Researcher: The target is actinorhodin polyketide synthase from Actinomycetes, possibly just one domain of it: MSEQQFTRSDLTRILLEGAGAEEGVDLNGDILDADFEELGYESLALLETGGRIEREYGISLDDTALTDVHTPRQLIELVNGQLLAAA

The starting nanobody is: QVQLVESGGGLVQAGGSLRLSCAASGYTDDTGVMGWFRQAPGKEREGVAAMAFFADLQLYADSVKGRFTISRDKGKNTVYLQMDSLKPEDTATYYCAALQVSDDDDASDHWGQGTQVTVSS

Here is the predicted structure of the unmutated complex.
Amino acid sequence: MSEQQFTRSDLTRILLEGAGAEEGVDLNGDILDADFEELGYESLALLETGGRIEREYGISLDDTALTDVHTPRQLIELVNGQLLAAA
Amino acid sequence: QVQLVESGGGLVQAGGSLRLSCAASGYTDDTGVMGWFRQAPGKEREGVAAMAFFADLQLYADSVKGRFTISRDKGKNTVYLQMDSLKPEDTATYYCAALQVSDDDDASDHWGQGTQVTVSS
Repeated sequence: MSEQQFTRSDLTRILLEGAGAEEGVDLNGDILDADFEELGYESLALLETGGRIEREYGISLDDTALTDVHTPRQLIELVNGQLLAAA
Repeated sequence: QVQLVESGGGLVQAGGSLRLSCAASGYTDDTGVMGWFRQAPGKEREGVAAMAFFADLQLYADSVKGRFTISRDKGKNTVYLQMDSLKPEDTATYYCAALQVSDDDDASDHWGQGTQVTVSS
């Protein structure tokens, strides 16, 4: 049994590979509860990030669920919830 | 620290219903993920349903969608699994699980001891 968990480092990697980091934002800093917009990520970037996660982890993320996501913690919780349900 | 206690399992005829409860202690109810796995003898453990707490977001395995409903009682740290239209293939030990995200890249997960659900034909 190899249960996948989606971690903060996984999210940081995917954000950098896709949209990248805004100048002055340290994705390795204390970002879990920061609003994505404050980190420089708009709705389109979050949809792209969601798509990358779906492809890498073989899961489906509902667009409606993604609109409820505002922080890195919430996105990590969404992804892990879907991984738990799909396991 | 975190403890999960499942209850509500039992024997039921096909087409019947059961409601499982998972009481959590030592777990905050504002963030996190709680959910249900199941394992039948000789089979791999599989996910059933999960709730991401930030939006009370309900997530389901395809095999139970439309028949099972996950919910919670805010403030009691209790998650429920309402199981309707039960089938013999739903027979399994059902486990509650909880996960919290941390800054140190270590998502801590916790598991209950399980509750048996047996669906007779």

Where does it sit?

Modeller: Mainly along the target's helical stretch from Arg73 to Leu84, reaching both ends of the chain. All structures and outcomes here are model predictions, untested by experiment. Numbering is sequential along each chain, with no antibody scheme. Replacements are in the binder, and the residues they touch are the target's. Each design is compared with the baseline, the best so far.

Researcher: Ser102 in CDR3 grazes Leu32. Does S102L cost us any binding?

Modeller: No, predicted binding holds, and the baseline stays. Leucine also only grazes Leu32, so its extra bulk probably goes unused.

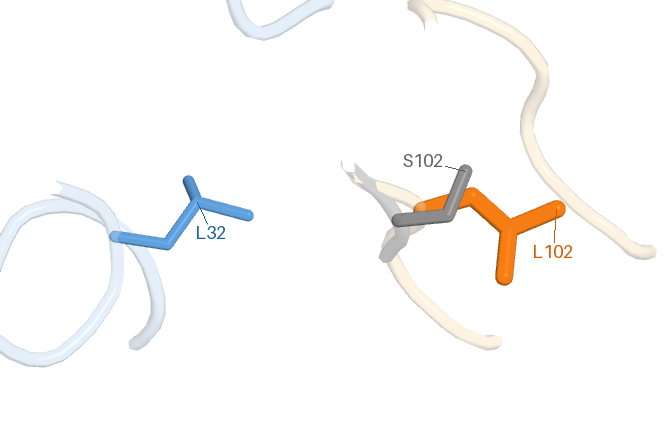
S102L beside target Leu32, with the old side chain gray, the new one orange and target residues blue. Dashes in these pictures mark polar contacts in a single prediction; some don't hold up in repeat predictions, and the text doesn't count them.

Researcher: Phe54 in CDR2 packs against Asp68, Val69, Gln74, Glu77 and Leu78. Does F54Y make a better binder?

Modeller: No, a far worse one in the prediction. Tyrosine keeps Gln74 and makes a backbone hydrogen bond to Glu77, but leaves Asp68, Val69 and Leu78. This partly hydrophobic pocket seems unable to accommodate the hydroxyl.

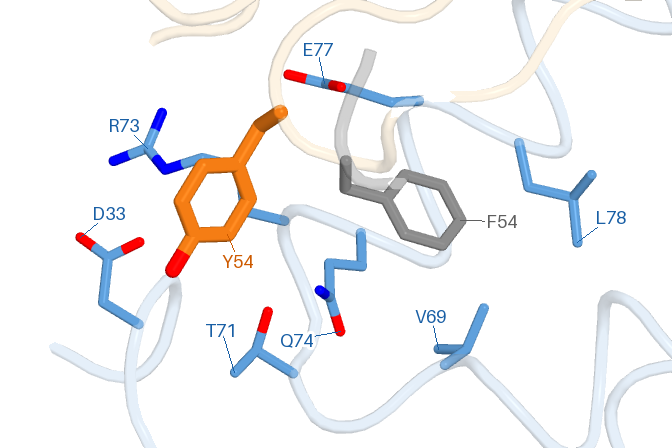
F54Y with target Val69, Gln74, Glu77 and Leu78.

Researcher: Val101 in CDR3 touches Leu32 and Ile76, and its backbone hydrogen-bonds to Arg73. Is V101F tolerated?

Modeller: Yes, with predicted affinity unchanged, so valine stays. The ring keeps Ile76 and the backbone bond while trading Leu32 for Glu77 and Asn80, apparently an even exchange.

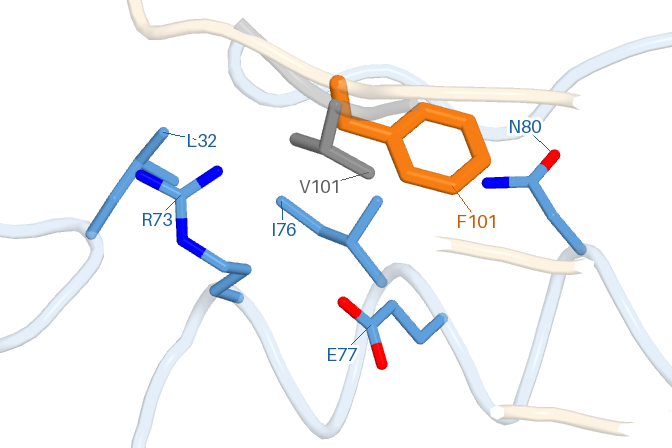
V101F with target Leu32, Arg73, Ile76, Glu77 and Asn80.

Researcher: Thr31 in CDR1 rests on Arg73, and Ala55 in CDR2 on Asp68. Which way does T31S/A55I move binding?

Modeller: Neither way, by the prediction, and neither is kept. Serine only brushes Arg73 and Glu77, while isoleucine adds Ala65. These contacts may be peripheral, or may offset each other.

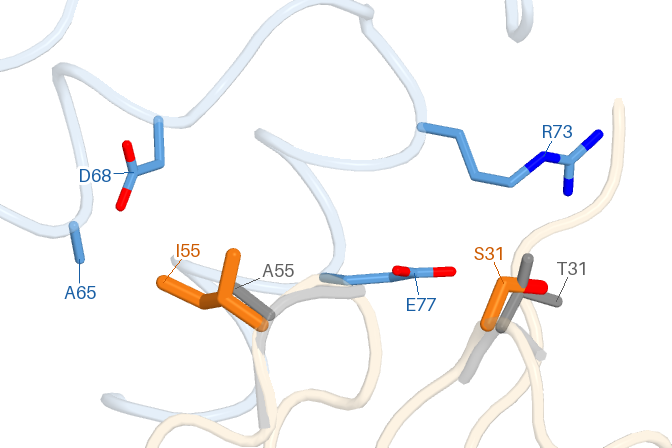
T31S/A55I with target Ala65, Asp68, Arg73 and Glu77.

Researcher: Gly35 in CDR1 skims Leu84, and Phe54 occupies its pocket. Is G35Y/F54Y neutral?

Modeller: No, it is predicted to be very detrimental. No reliable arrangement of the complex emerges. F54Y does heavy damage alone, so the share due to G35Y is unknown.

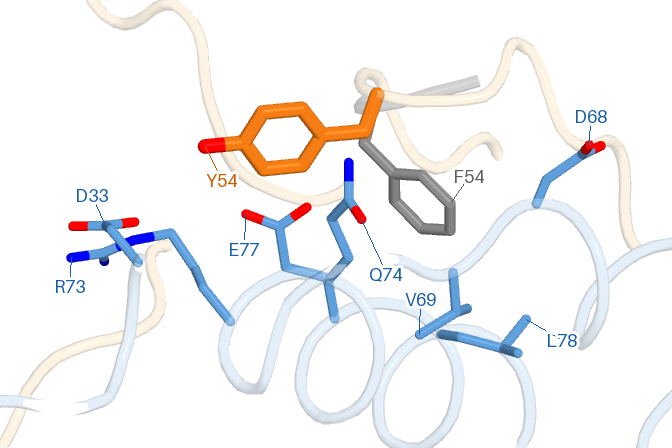
F54Y with target Asp68, Val69, Gln74, Glu77 and Leu78.

Researcher: Gly32 in CDR1 hydrogen-bonds to Glu77 through its backbone, and Asp109 in CDR3 bonds to Gln5. Is G32Y/D109T stronger or weaker than the baseline?

Modeller: Weaker, as modelled. Threonine keeps the Gln5 bond and adds Glu3, but tyrosine loses the Glu77 bond. Glycine may allow a close backbone approach, though the pair prevents assigning blame.

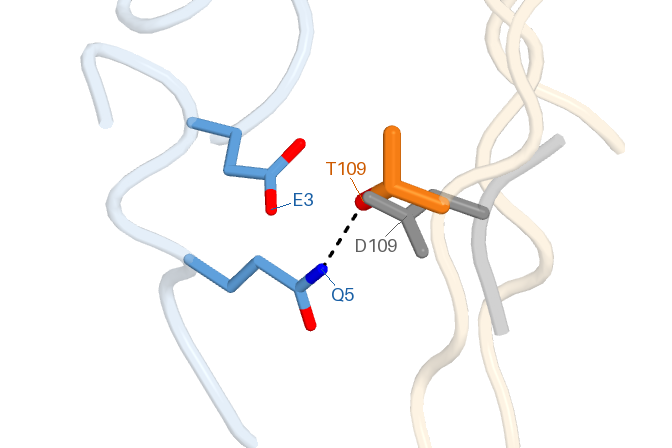
D109T with target Glu3 and Gln5.

Researcher: Val33 in CDR1 lies against Glu77, and Asp109 bonds to Gln5. Does V33A/D109E cost us anything?

Modeller: Yes, predicted binding falls sharply, and the binder's placement becomes uncertain. Alanine may leave a gap against the helix, or the longer acid may be repelled by target Glu3.

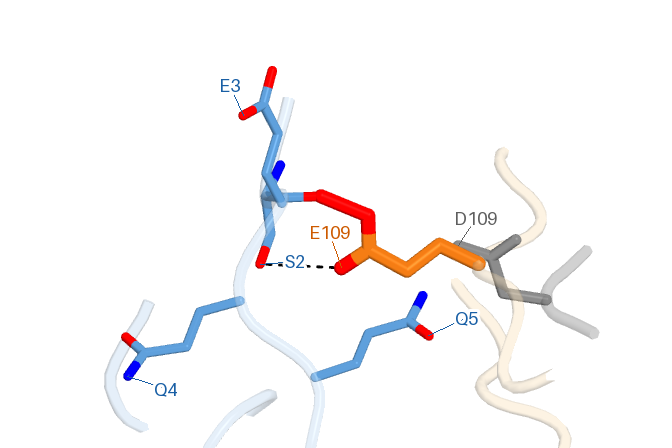
D109E with target Ser2, Glu3, Gln4 and Gln5.

Researcher: Asp105 in CDR3 touches Thr7 and hydrogen-bonds to Arg8 and Ser9. Asp109 again has its Gln5 bond. Does D105G/D109L make a better binder?

Modeller: Yes, the prediction improves, and this becomes the baseline. Glycine bonds to Arg8 backbone to backbone, while leucine lightly touches Ser2, Gln5 and Leu84. The binder's Asp103 moves away from the like charge of Asp30 and forms a salt bridge with Arg73. Shedding two acids may suit this acidic target, but neither replacement is isolated.

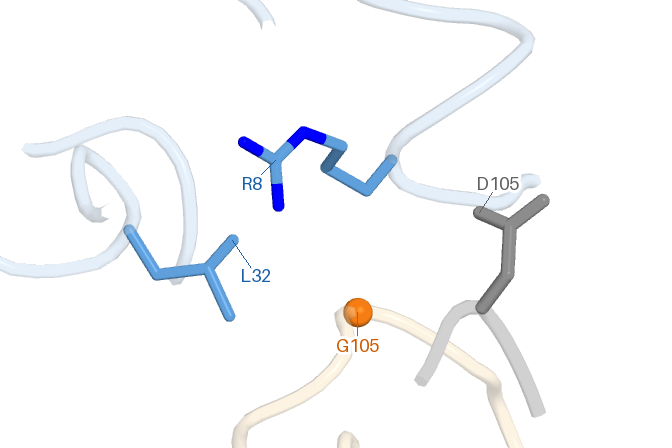
D105G with target Arg8 and Leu32, the old binder laid onto the new pose.

Researcher: Phe54 sits in its pocket, with Ala55 against Asp68. Is F54V/A55F tolerated?

Modeller: No, much of the predicted affinity is lost. Valine reaches only Gln74 and Glu77. The new Phe55 covers Asp68 and Val69, but neither reaches Leu78, so a neighbouring ring seems a poor substitute.

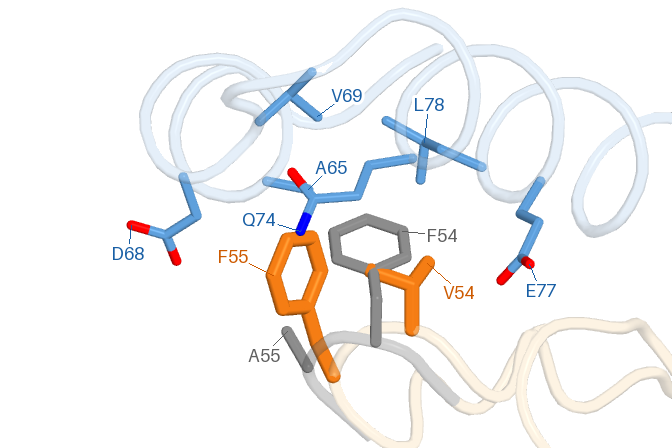
F54V/A55F with target Asp68, Val69, Gln74, Glu77 and Leu78.

Researcher: Thr31 now just brushes Glu77, and Ala107 in CDR3 touches Gln5. Which way does T31S/A107I move binding?

Modeller: Upward in the prediction, and both join the baseline. Isoleucine spans Gln5 and Thr7, while serine makes only glancing contacts. The binder's Leu99 also gains Leu84. Broader packing by isoleucine is a plausible cause, though it is not tested alone.

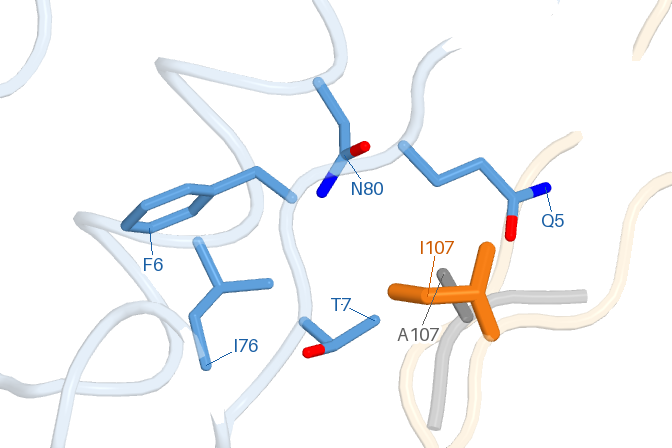
A107I with target Gln5, Phe6 and Thr7.

Researcher: Ser31 brushes Arg73 and Glu77, and Leu99 in CDR3 packs against Asn80 and Leu84. Is S31R/L99P neutral?

Modeller: No, it is predicted to be severely detrimental, with no dependable binding geometry. Proline could remove packing and distort the base of CDR3, though arginine may contribute.

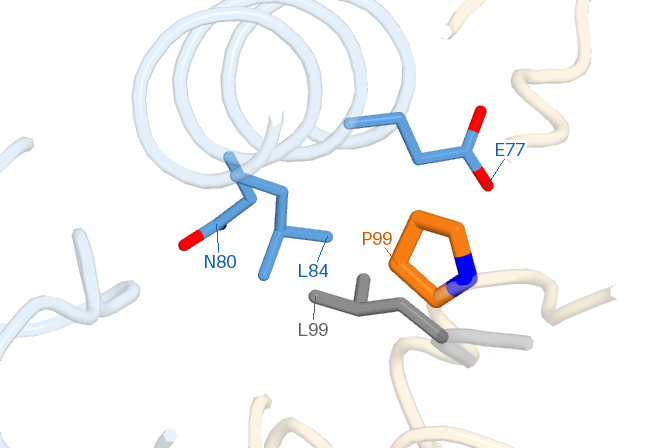
L99P with target Glu77, Asn80 and Leu84.

Researcher: Back to Phe54 and its pocket around Val69 and Leu78. Is F54R stronger or weaker?

Modeller: Far weaker, as computed. Arginine forms a salt bridge with Glu77, but approaches the positive Arg73 and abandons Asp68, Val69 and Leu78. An ion pair apparently cannot replace the ring's fit.

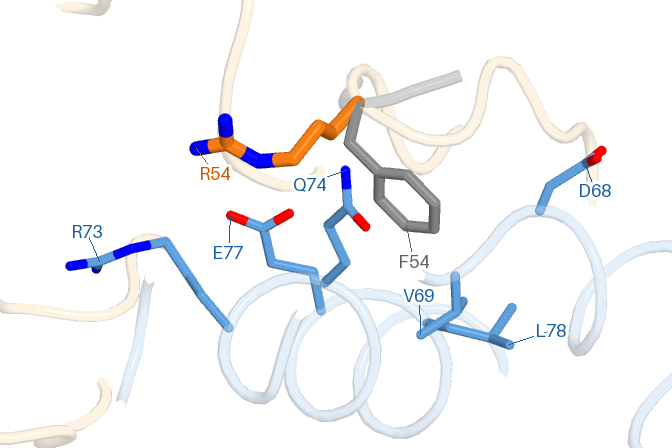
F54R with target Val69, Arg73, Gln74, Glu77 and Leu78.

Researcher: Ala50 in CDR2 rests on Gly81, and Leu99 on Asn80 and Leu84. Does A50G/L99M cost us binding?

Modeller: Yes, predicted binding drops. Glycine loses Gly81 and merely skims Ala85, while methionine trades Leu84 for Glu77. Either could loosen the packing along the helix.

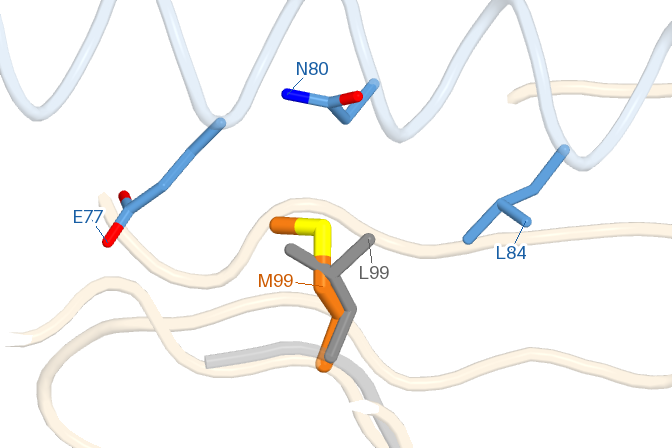
L99M with target Glu77, Asn80 and Leu84.

Researcher: Ala55 touches Asp68. Asp103 in CDR3 pairs with Arg73 but now lies near Asp33. Does A55N/D103K make a better binder?

Modeller: No, it is predicted to be no different, and the baseline stands. Asparagine hydrogen-bonds to Asp68, while lysine loses both the salt bridge and the repulsion from Asp33. These effects may cancel.

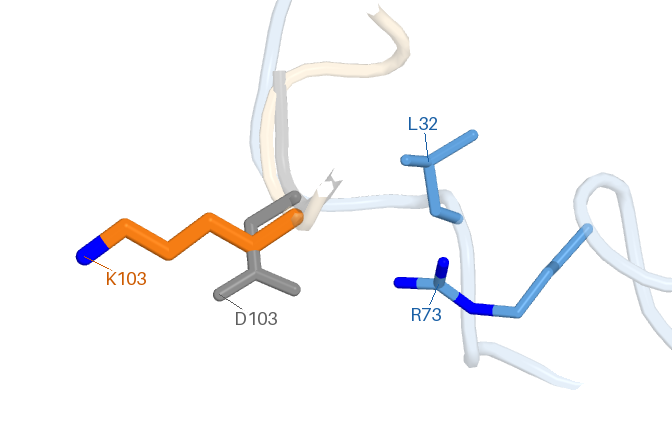
D103K with target Leu32 and Arg73.

Researcher: Ser31 brushes Arg73 and Glu77, and Leu57 in CDR2 touches Ala65. Is S31K/L57Y tolerated?

Modeller: Yes, predicted affinity is unchanged, so neither is adopted. Tyrosine adds hydrogen bonds to Asp68 and the Thr64 backbone. Lysine lies against the like-charged Arg73, perhaps offsetting them.

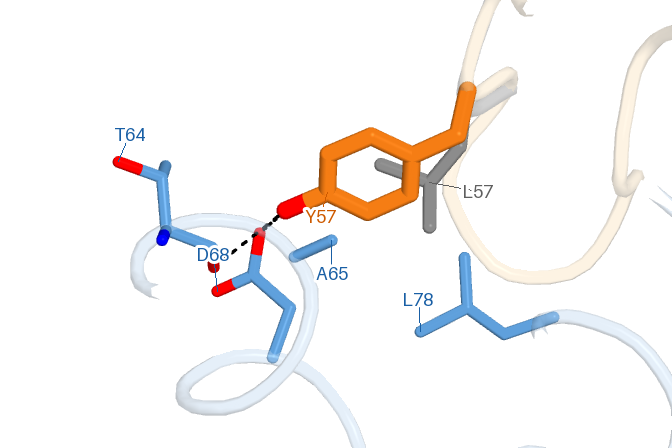
L57Y with target Thr64, Ala65, Asp68 and Leu78.

Researcher: With Ser31 beside Arg73 and Ala50 on Gly81, which way does S31D/A50L move binding?

Modeller: Steeply downward in the prediction. Aspartate bonds to Gln74 but nears the negative Asp33, and leucine still touches Gly81. The binder's Gly32 and Gly47 lose their backbone bonds to Glu77 and Ala87. Leucine may wedge the surfaces apart, though repulsion could also matter.

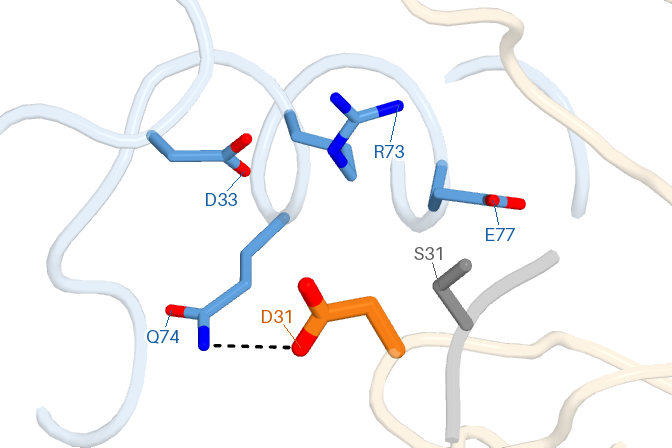
S31D with target Asp33, Arg73, Gln74 and Glu77.

Researcher: Ala52 in CDR2 hardly reaches Glu77. Is A52V neutral?

Modeller: No, it is predicted to be beneficial, and it enters the baseline. Valine packs against Glu77 and Leu78, probably filling spare room beside the binder's Phe54. As the only replacement, it can take the credit.

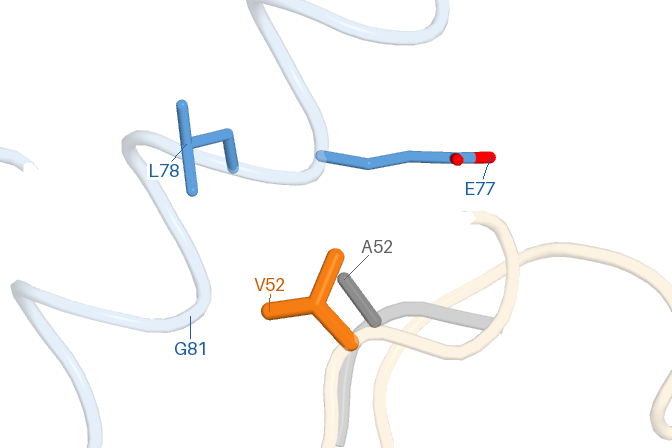
A52V with target Glu77, Leu78 and Gly81.

Researcher: Asp56 in CDR2 has no lasting contact with the target. Is D56G stronger or weaker?

Modeller: Neither; predicted binding is equivalent, and aspartate stays. Glycine makes no steady contact either, so removing an acid here seems to matter little.

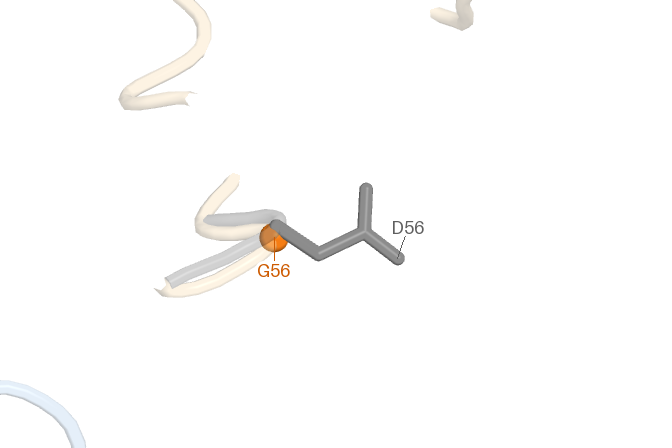
D56G, with no target residue near enough to draw.

Researcher: Asp103 still pairs with Arg73 and lies near Asp33. Does D103K alone cost us anything?

Modeller: No, predicted binding holds, and the baseline is unchanged. Lysine only grazes Leu32 and Arg73. The salt bridge appears dispensable, perhaps because the repulsion goes with it.

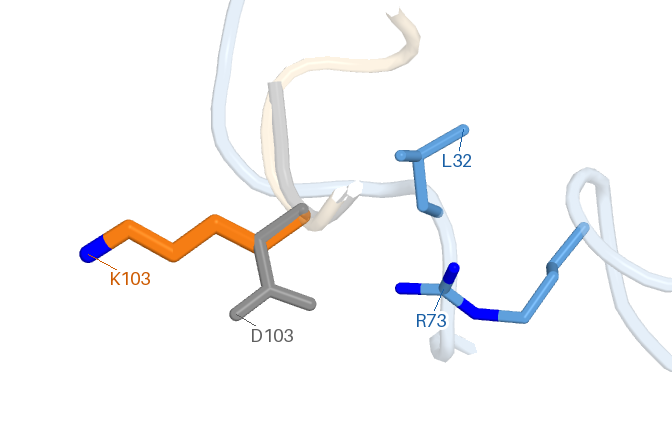
D103K with target Leu32 and Arg73.

Researcher: Which design is best overall?

Modeller: The one carrying T31S/A52V/D105G/A107I/D109L, predicted to bind far better than the start, with a confidently modelled interface: QVQLVESGGGLVQAGGSLRLSCAASGYTDDSGVMGWFRQAPGKEREGVAAMVFFADLQLYADSVKGRFTISRDKGKNTVYLQMDSLKPEDTATYYCAALQVSDDGDISLHWGQGTQVTVSS

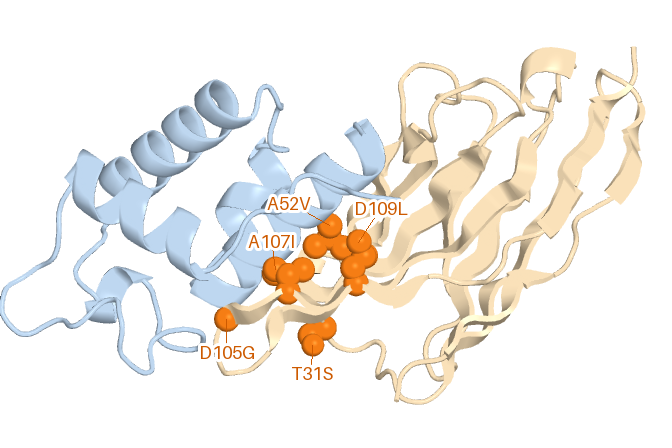
The final complex, target pale blue and binder pale orange, with changed side chains as orange spheres.

Researcher: What does this target want from a binder?

Modeller: The predictions favor close, mostly nonpolar packing along its Arg73 to Leu84 helix. The clearest preferences are the binder's Phe54 in the pocket by Val69 and Leu78, and Val52 beside it. Paired replacements also suggest keeping the binder's Gly32 for its backbone bond, Val33 and Leu99 against the helix, and a small Ala50 opposite Gly81. In CDR3, they favor Ile107 over the target's Gln5 and Thr7, and Gly105 with Leu109 in place of two acids.

Binder positions 56 and 101 to 103 accept the replacements tried, without predicted gain. Avoid tyrosine, arginine or a smaller side chain at 54, and be wary of proline at 99 or bulk at 50. Extra hydrogen bonds and salt bridges bring no predicted reward when they come at the expense of that pocket.